Reshaping a nanobody against a nuclear transport factor 2 family protein

A glutamate sits on a helix in the middle of this binding site, offering a negative charge, a short stretch of hydrocarbon and a backbone that can form hydrogen bonds. It belongs to our target, a nuclear transport factor 2 family protein from Rhodobacterales, of which the sequence here may be just one domain. Every structure and outcome below is a computed prediction, and none comes from an experiment.

The target sequence: MTVLGPLARQVAEMEAALGQQEWGRAAEFLSPDIRYVVGGQEPRYGIAGIRDYMAAQSAVVEWVGHDLLASVETADMVVIEVISRFCRVSDRRPLALPCTDIYRFGDGVIRDWRVYADLAAIGLGRPE

The starting nanobody: QVQLQESGGGLVQPGGSLRLSCAASGFTIKNAVLRWYRQAPGEEREFVAFISGSGGRTNYADSVKGRFTISRDNGKNTLYLQMNSLKPEDTAVYFCVATDEDGDVSWGQGTQVTVSS

Backbone model:
């Protein structure tokens, strides 16, 4: 079922703003100290943390979009299952990556965003 | 340099009112997302109120809804929080927070509000 509830619609608006690098508009949907975690990496905080991750990601793969597979919503949580589509920067190869995104809301905004995906499959991840 | 400076805090009796101000310098608040947070001793900071960049959307924590009003005056480059029907539970340091068009977050230094009989 792909009908979006009210929280999932906010997520969609936030993601659309991020995709266009409209940081101020995206920030309307985020707590100032939103916790952002991609896989097993260290947490990042705030829209600056998200922006920094997206900049690092863009050096390896260009995000092209995603296909929504499922959306589950509770009173304060959204789980979104997608196929994320990328173009690898080095050779322009199209890549597709199943992802699950979990968004947790507090006070009407997203406070925690966690991405679960096999990042190695698309060449992401940085040695520590 | 971006700065936010709160004022208007103080000591007030239960049931009283205060108006907090937050003057911005180094940027215009016109398109910024503006918020108030508060922090009581020994607690984490908690959200109080939000006003969108356009001013068309507001949101409040349940604990203050109906008693507090957030507003902005772009001409004076200032954010406000009108606090009515104050309770002892409202005692905290109140912080203004701005997120500009580039997504950069700035916090004020805080102003103390004490509600005590």
């Amino acid at each position: 079922m792909t009908v979006l509830g009210p929280l999932a619609r906010q997520v969609a608006e936030m993601e659309a703003a991020l995709g266009q690098q409209e940081w101020g508009r995206a920030a309307e949907f985020l707590s100032p100290d939103i916790r952002y975690v991609v896989g097993g990496q260290e947490p990042r905080y705030g829209i600056a943390g998200i922006r920094d991750y997206m900049a690092a990601q863009s050096a390896v793969v260009e995000w092209v979009g995603h296909d929504l597979l499922a959306s589950v919503e509770t009173a304060d949580m959204v789980v979104i299952e997608v196929i994320s589509r990328f173009c690898r920067v080095s050779d322009r190869r199209p890549l597709a990556l199943p992802c699950t995104d979990i968004y947790r809301f507090g006070d009407g905004v997203i406070r925690d965003w966690r991405v679960y995906a096999d990042l190695a499959a698309i060449g992401l991840g940085r040695p520590e | 340099q971006v700065q936010l400076q709160e004022s208007g805090g103080g000591l007030v009796q239960p049931g009283g009112s205060l108006r907090l101000s937050c003057a911005a310098s180094g940027f215009t608040i016109k398109n910024a997302v503006l918020r108030w947070y508060r922090q009581a001793p020994g607690e984490e900071r908690e959200f109080v109120a939000f006003i969108s960049g356009s001013g068309g959307r507001t949101n409040y924590a349940d604990s203050v809804k109906g008693r507090f009003t957030i507003s902005r005056d772009n001409g004076k480059n200032t954010l406000y929080l009108q606090m009515n029907s104050l309770k002892p539970e409202d005692t905290a340091v109140y912080f203004c927070v701005a997120t500009d068009e580039d997504g950069d977050v700035s916090w004020g230094q805080g102003t103390q509000v004490t509600v005590s009989s």

Residues are numbered sequentially along each chain, not by an antibody scheme. The glutamate is the target's Glu28. At the start, the binder's Val33 and Phe50 rest against it, and its Arg57 forms a salt bridge with it. The binder's Arg35 hydrogen bonds to the target backbone at Ala27 and Leu30 and joins Tyr37, Val97 and Trp107 around the target's Pro32. The binder's Phe47 and Asn59 meet the target's Asp107, while Asp102 and Asp104 in CDR3 engage the target's Arg51.

Every change is made in the nanobody. Each mutant is built on the best design so far, called the reference, and compared with it.

Gly53→Arg, in CDR2, is predicted to strengthen binding. The glycine only grazes the target's Glu28. Arginine forms a salt bridge and a backbone hydrogen bond with that residue, and lies against the target's Gly24 and Arg25. This brings two positive charges close together, but the new contacts appear to outweigh any repulsion from Arg25. The mutant becomes the reference.

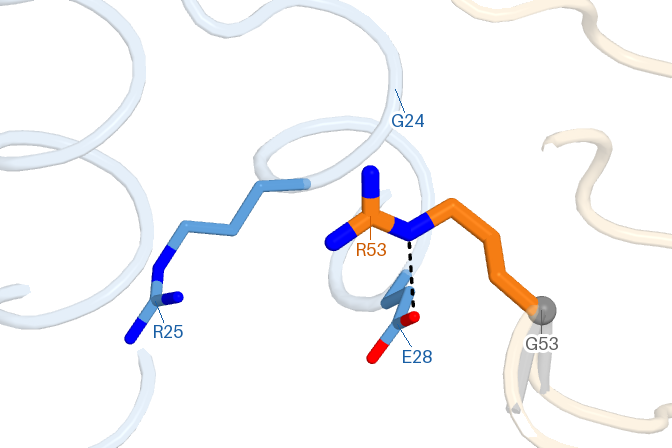
Gly53→Arg beside the target's Gly24, Arg25 and Glu28, with the old residue in gray, the new side chain in orange and target residues in blue. Dashes in these pictures mark polar contacts in a single prediction; the text goes by what most predictions agree on, which may be fewer bonds.

Phe50→Gln, also in CDR2, leaves predicted affinity about the same. The ring's packing against the target's Glu28 gives way to a hydrogen bond from the glutamine to that residue's backbone, while the binder's Asn59 loses its hydrogen bond to the target's Asp107. Gains and losses seem to cancel, and the reference keeps Phe50.

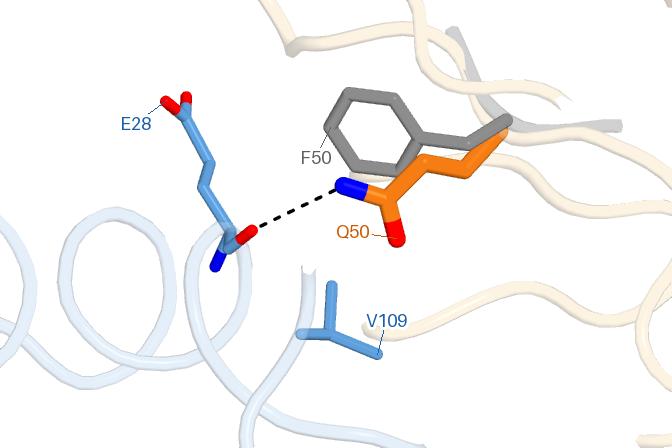
Phe50→Gln with the target's Glu28 and Val109.

With Arg53→Lys, predicted affinity decreases. Lysine keeps the positive charge but hardly reaches the target's Glu28, giving up the salt bridge, the backbone hydrogen bond and the packing on the target's Gly24 and Arg25. The binder's Val33 also slips off the target's Ala27. Charge alone is apparently not enough, and arginine's longer reach and flat, hydrogen-bonding tip probably matter. Arg53 stays.

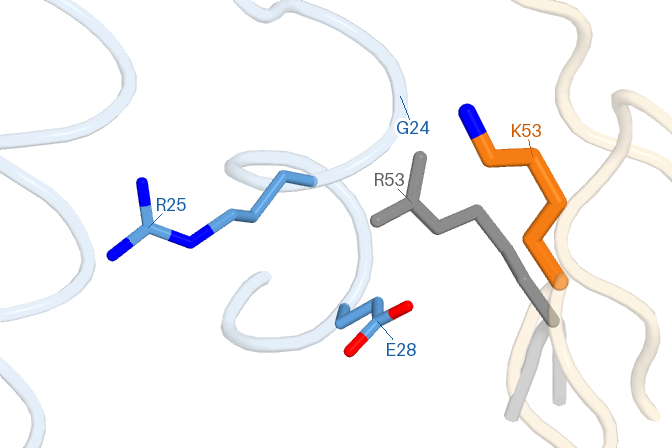
Arg53→Lys with the target's Gly24, Arg25 and Glu28.

Asp100→Met + Asp102→Ala, both in CDR3, is computed to be unfavorable. Position 100 skims the target's Gly24 before and after. Position 102 keeps its hydrogen bond to the target's Arg51, as a bond made through the backbone can. The contacts do not explain the result, though removing negative charge near a target arginine could contribute. Neither change is kept.

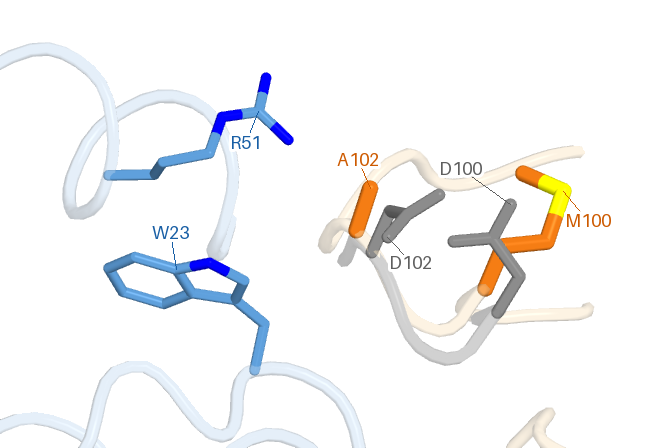
Asp100→Met + Asp102→Ala with the target's Trp23 and Arg51.

Val105→Met, further along CDR3, is predicted to weaken binding. Both side chains lean on the target's Pro32, but elsewhere the binder's Val33 loses the target's Ala27, and Arg53 loses its backbone hydrogen bond to the target's Glu28. The longer methionine may nudge the nanobody out of position, and the reference stands.

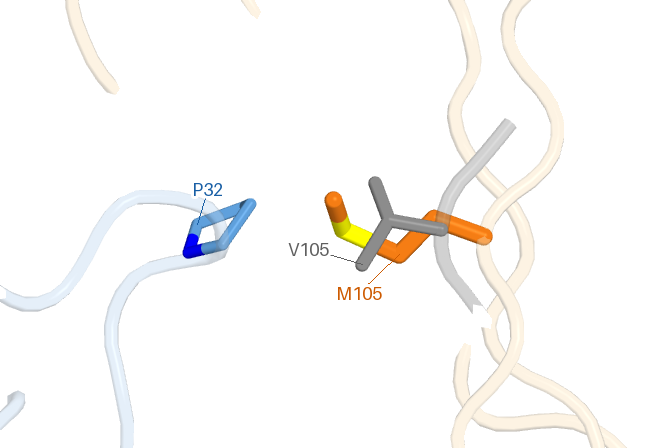
Val105→Met next to the target's Pro32.

Predicted affinity decreases with Ser52→Phe in CDR2. The serine has only a glancing contact with the target's Glu28. The new ring packs against it, but the binder's Phe50 stops doing so. One aromatic contact replaces another, which suggests there is too little room for both rings. Ser52 is retained.

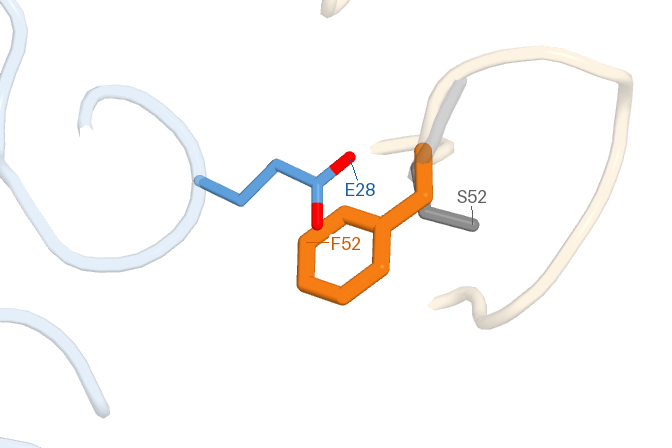
Ser52→Phe next to the target's Glu28.

Val105→Thr is computed to be favorable. Threonine has nearly the shape of valine, with a hydroxyl in place of one methyl, and it touches the target's Pro32 more lightly than valine does. No new contact accounts for the gain. A compact, partly polar side chain may simply suit this part of the loop better. Thr105 joins Arg53 in the reference.

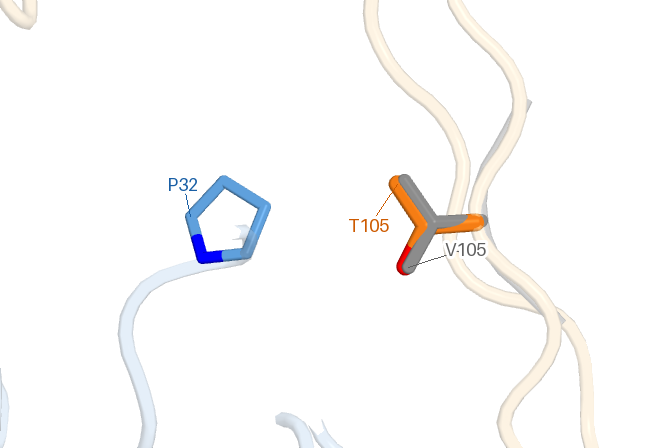
Val105→Thr next to the target's Pro32.

For Arg53→His + Asp104→Glu, predicted affinity decreases. Histidine hydrogen bonds to the target's Glu28 but lacks arginine's salt bridge and its packing on the target's Gly24 and Arg25. In CDR3, Asp104 pairs with the target's Arg51, whereas the glutamate finds no lasting partner in this mutant. The binder's Val33 also loses the target's Ala27. With contacts lost at both changed positions, the cost cannot be pinned on either, and both changes are dropped.

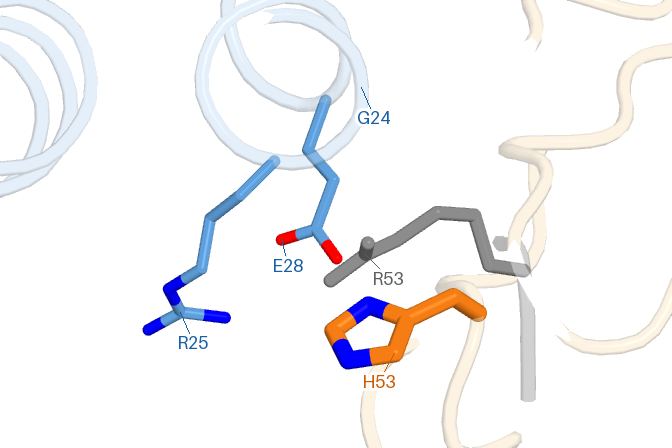
Arg53→His with the target's Gly24, Arg25 and Glu28.

Arg53→Tyr + Thr105→Ser is predicted to weaken binding sharply. Tyrosine still lies against the target's Gly24 but keeps none of arginine's contacts with Arg25 or Glu28. Serine, like threonine, just brushes the target's Pro32. The visible losses point to position 53, though serine's share is unknown because it is not tested alone. The reference is unchanged.

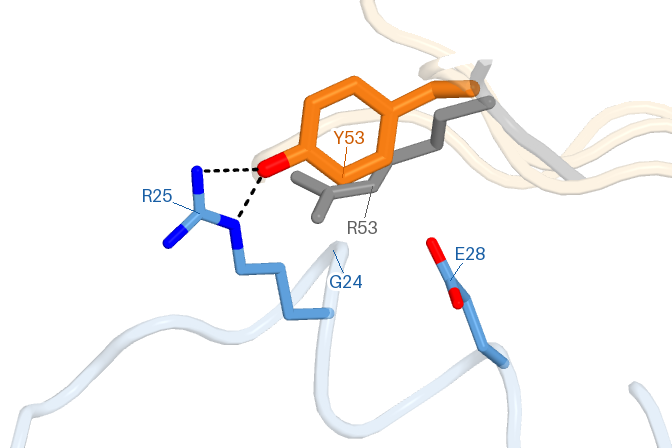
Arg53→Tyr with the target's Gly24, Arg25 and Glu28.

With Gly103→Ala + Asp104→Glu in CDR3, predicted affinity increases. The glycine makes only faint contact with the target's Trp23, Ile47, Ala48 and Arg51. Alanine settles against Trp23, Ile47 and Arg51, and its backbone hydrogen bonds to that of Ala48. This time Glu104 preserves the salt bridge to the target's Arg51, although the binder's Glu101 loses a backbone hydrogen bond to the target's Gly24. A methyl group filling a small, largely nonpolar hollow is a plausible explanation, but no mutant separates the two changes. Both enter the reference.

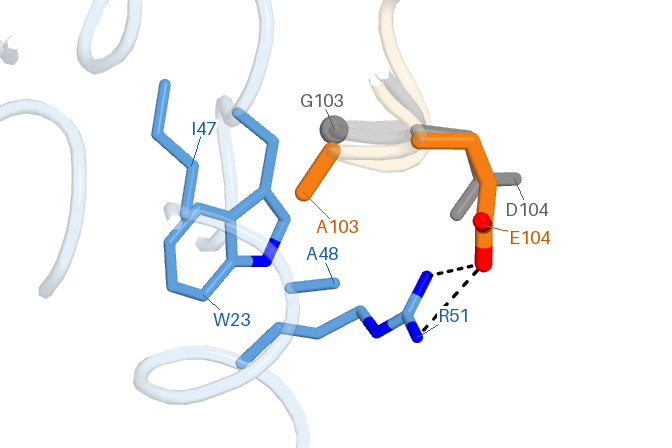
Gly103→Ala + Asp104→Glu with the target's Trp23, Ile47, Ala48 and Arg51.

Phe50→His + Ser52→Thr makes no appreciable difference to predicted affinity. Histidine only grazes the target's Glu28 and Val109, giving up the phenylalanine's packing on Glu28, while threonine presses on Glu28 more closely than serine does. This looks like an even trade between neighbors, and neither change is carried forward.

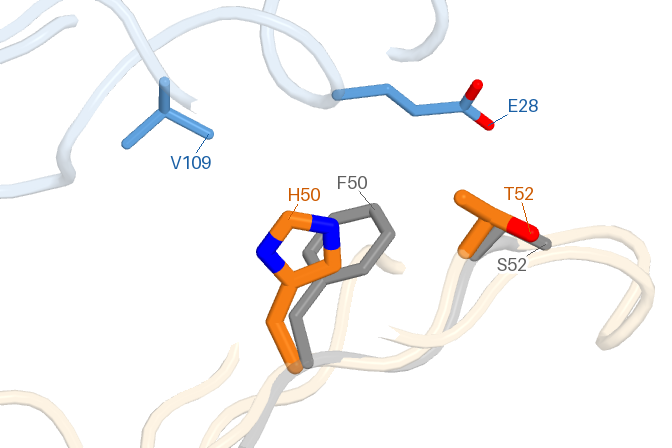
Phe50→His + Ser52→Thr with the target's Glu28 and Val109.

Glu101→Leu, in CDR3, is computed to be strongly unfavorable. Both side chains scarcely touch the target's Trp23 and Gly24, so the contacts offer no explanation. The glutamate may matter for the loop's shape, its exposure to water or its overall charge. The reference keeps it.

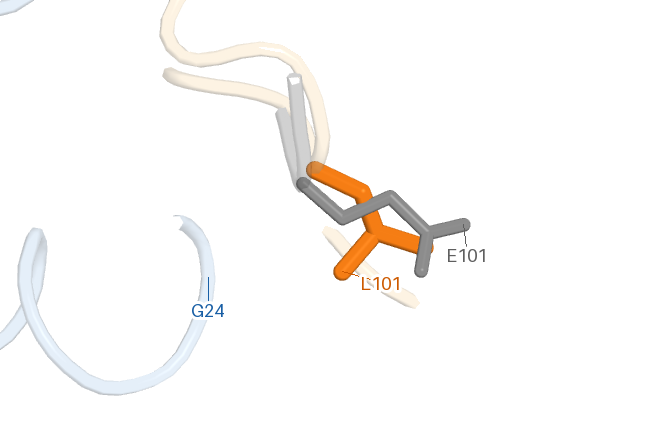
Glu101→Leu near the target's Gly24.

Predicted affinity decreases steeply with Phe50→His + Val97→Phe. Histidine again sits loosely by the target's Glu28 and Val109, and the phenylalanine at the base of CDR3 takes over valine's contact with the target's Pro32. The binder's Asn59 gains contact with the target's Gly108, and Glu101 regains its backbone bond to the target's Gly24. However, Val33 loses the target's Ala27, and Arg53 loses its packing on Gly24 and its backbone bond to Glu28. Since His50 is tolerated alongside Thr52, crowding by Phe97 is the likelier cause, though it is not isolated. The mutant is set aside.

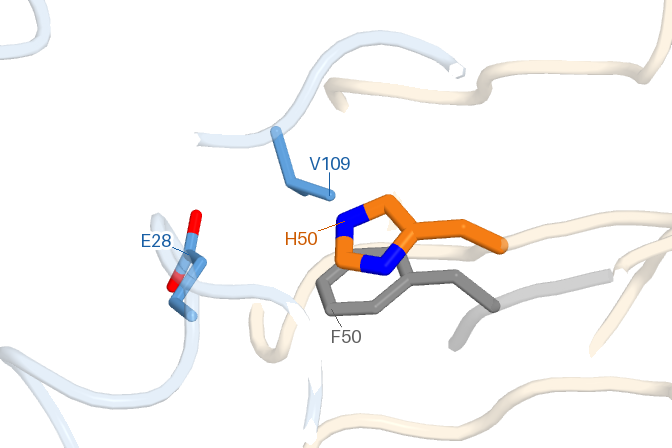
Phe50→His with the target's Glu28 and Val109.

Arg57→Ala + Thr99→Ala is predicted to weaken binding greatly. In the reference, Arg57 in CDR2 forms a salt bridge with the target's Glu28, and Thr99 in CDR3 rests on the target's Ala27. The mutant cannot be placed on the target with confidence, so its contacts are unknown. Trimming both side chains plausibly removes too much support, but their separate roles remain unresolved. Both original residues stay.

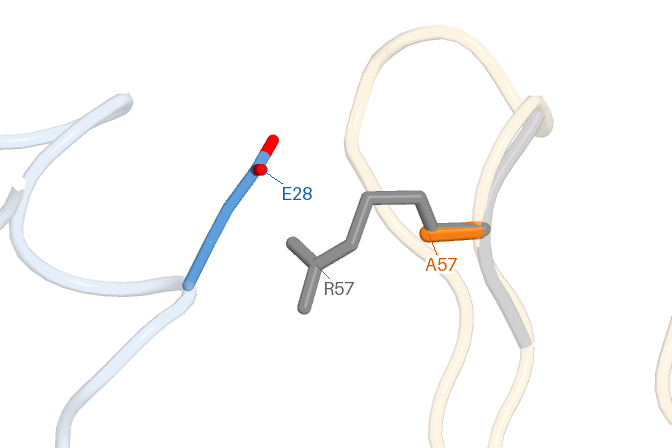
Arg57→Ala near the target's Glu28, with the mutant laid onto the reference's pose.

Ile29→Phe + Phe50→Gln is computed to be favorable. The binder's position 29, in CDR1, has no persistent contact with the target in either form. Gln50 again hydrogen bonds to the backbone of the target's Glu28, and the binder's Arg57 gains a salt bridge with the target's Glu13. Meanwhile Asn59 loses its bond to the target's Asp107, and Val97 comes off the target's Pro32. Gln50 alone is neutral on an earlier reference, so the gain may reflect an indirect effect of the new CDR1 ring, or the way the changes combine. The mutant becomes the reference.

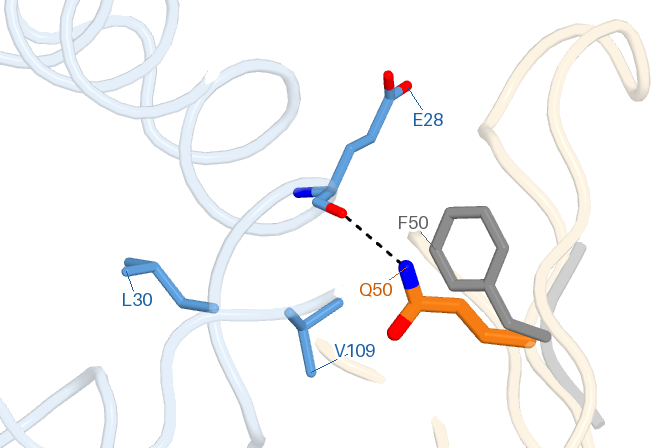
Phe50→Gln with the target's Glu28, Leu30 and Val109.

That last reference is the best design overall, carrying Ile29→Phe + Phe50→Gln + Gly53→Arg + Gly103→Ala + Asp104→Glu + Val105→Thr. It is predicted to bind far more strongly than the starting nanobody, and its interface is modelled with confidence.

The final sequence: QVQLQESGGGLVQPGGSLRLSCAASGFTFKNAVLRWYRQAPGEEREFVAQISRSGGRTNYADSVKGRFTISRDNGKNTLYLQMNSLKPEDTAVYFCVATDEDAETSWGQGTQVTVSS

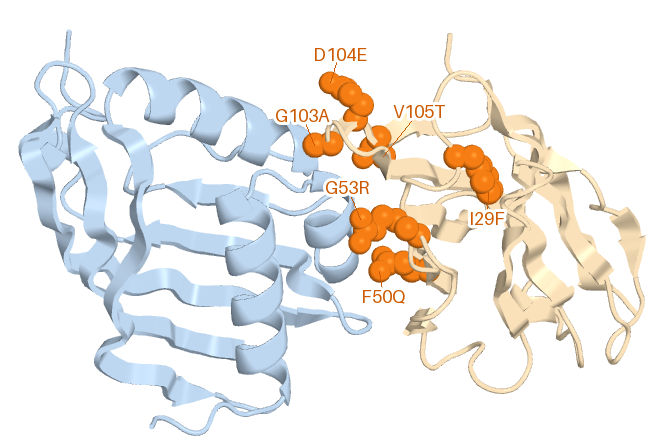
The whole final complex, with the target in pale blue, the binder in pale orange and the side chains that differ from the start as orange spheres.

The predictions favor a binder that surrounds the target's Glu28. Arginine at binder position 53 supplies both a salt bridge and packing along the helix, and no mutant with lysine, histidine or tyrosine there matches it. Position 50 accepts either phenylalanine for packing or glutamine for a backbone hydrogen bond, with a small neighbor at 52. The binder's Arg57, which ends up paired with the target's Glu13 and lying on the target's Phe29, is best kept along with Thr99, which joins Val33 on the target's Ala27. The binder's Arg35, Tyr37 and Phe47 hold their contacts from start to finish, though they are never varied.

In CDR3, the predictions favor alanine at 103, in the hollow by the target's Trp23 and Ile47, together with an acidic side chain at 104 facing the target's Arg51. A compact threonine suits 105, beside the target's Pro32. They disfavor bulk at binder positions 52 and 105, and probably at 97. They also disfavor swapping the acidic residues at 100 to 102 for nonpolar ones, especially Glu101, even though it hardly touches the target.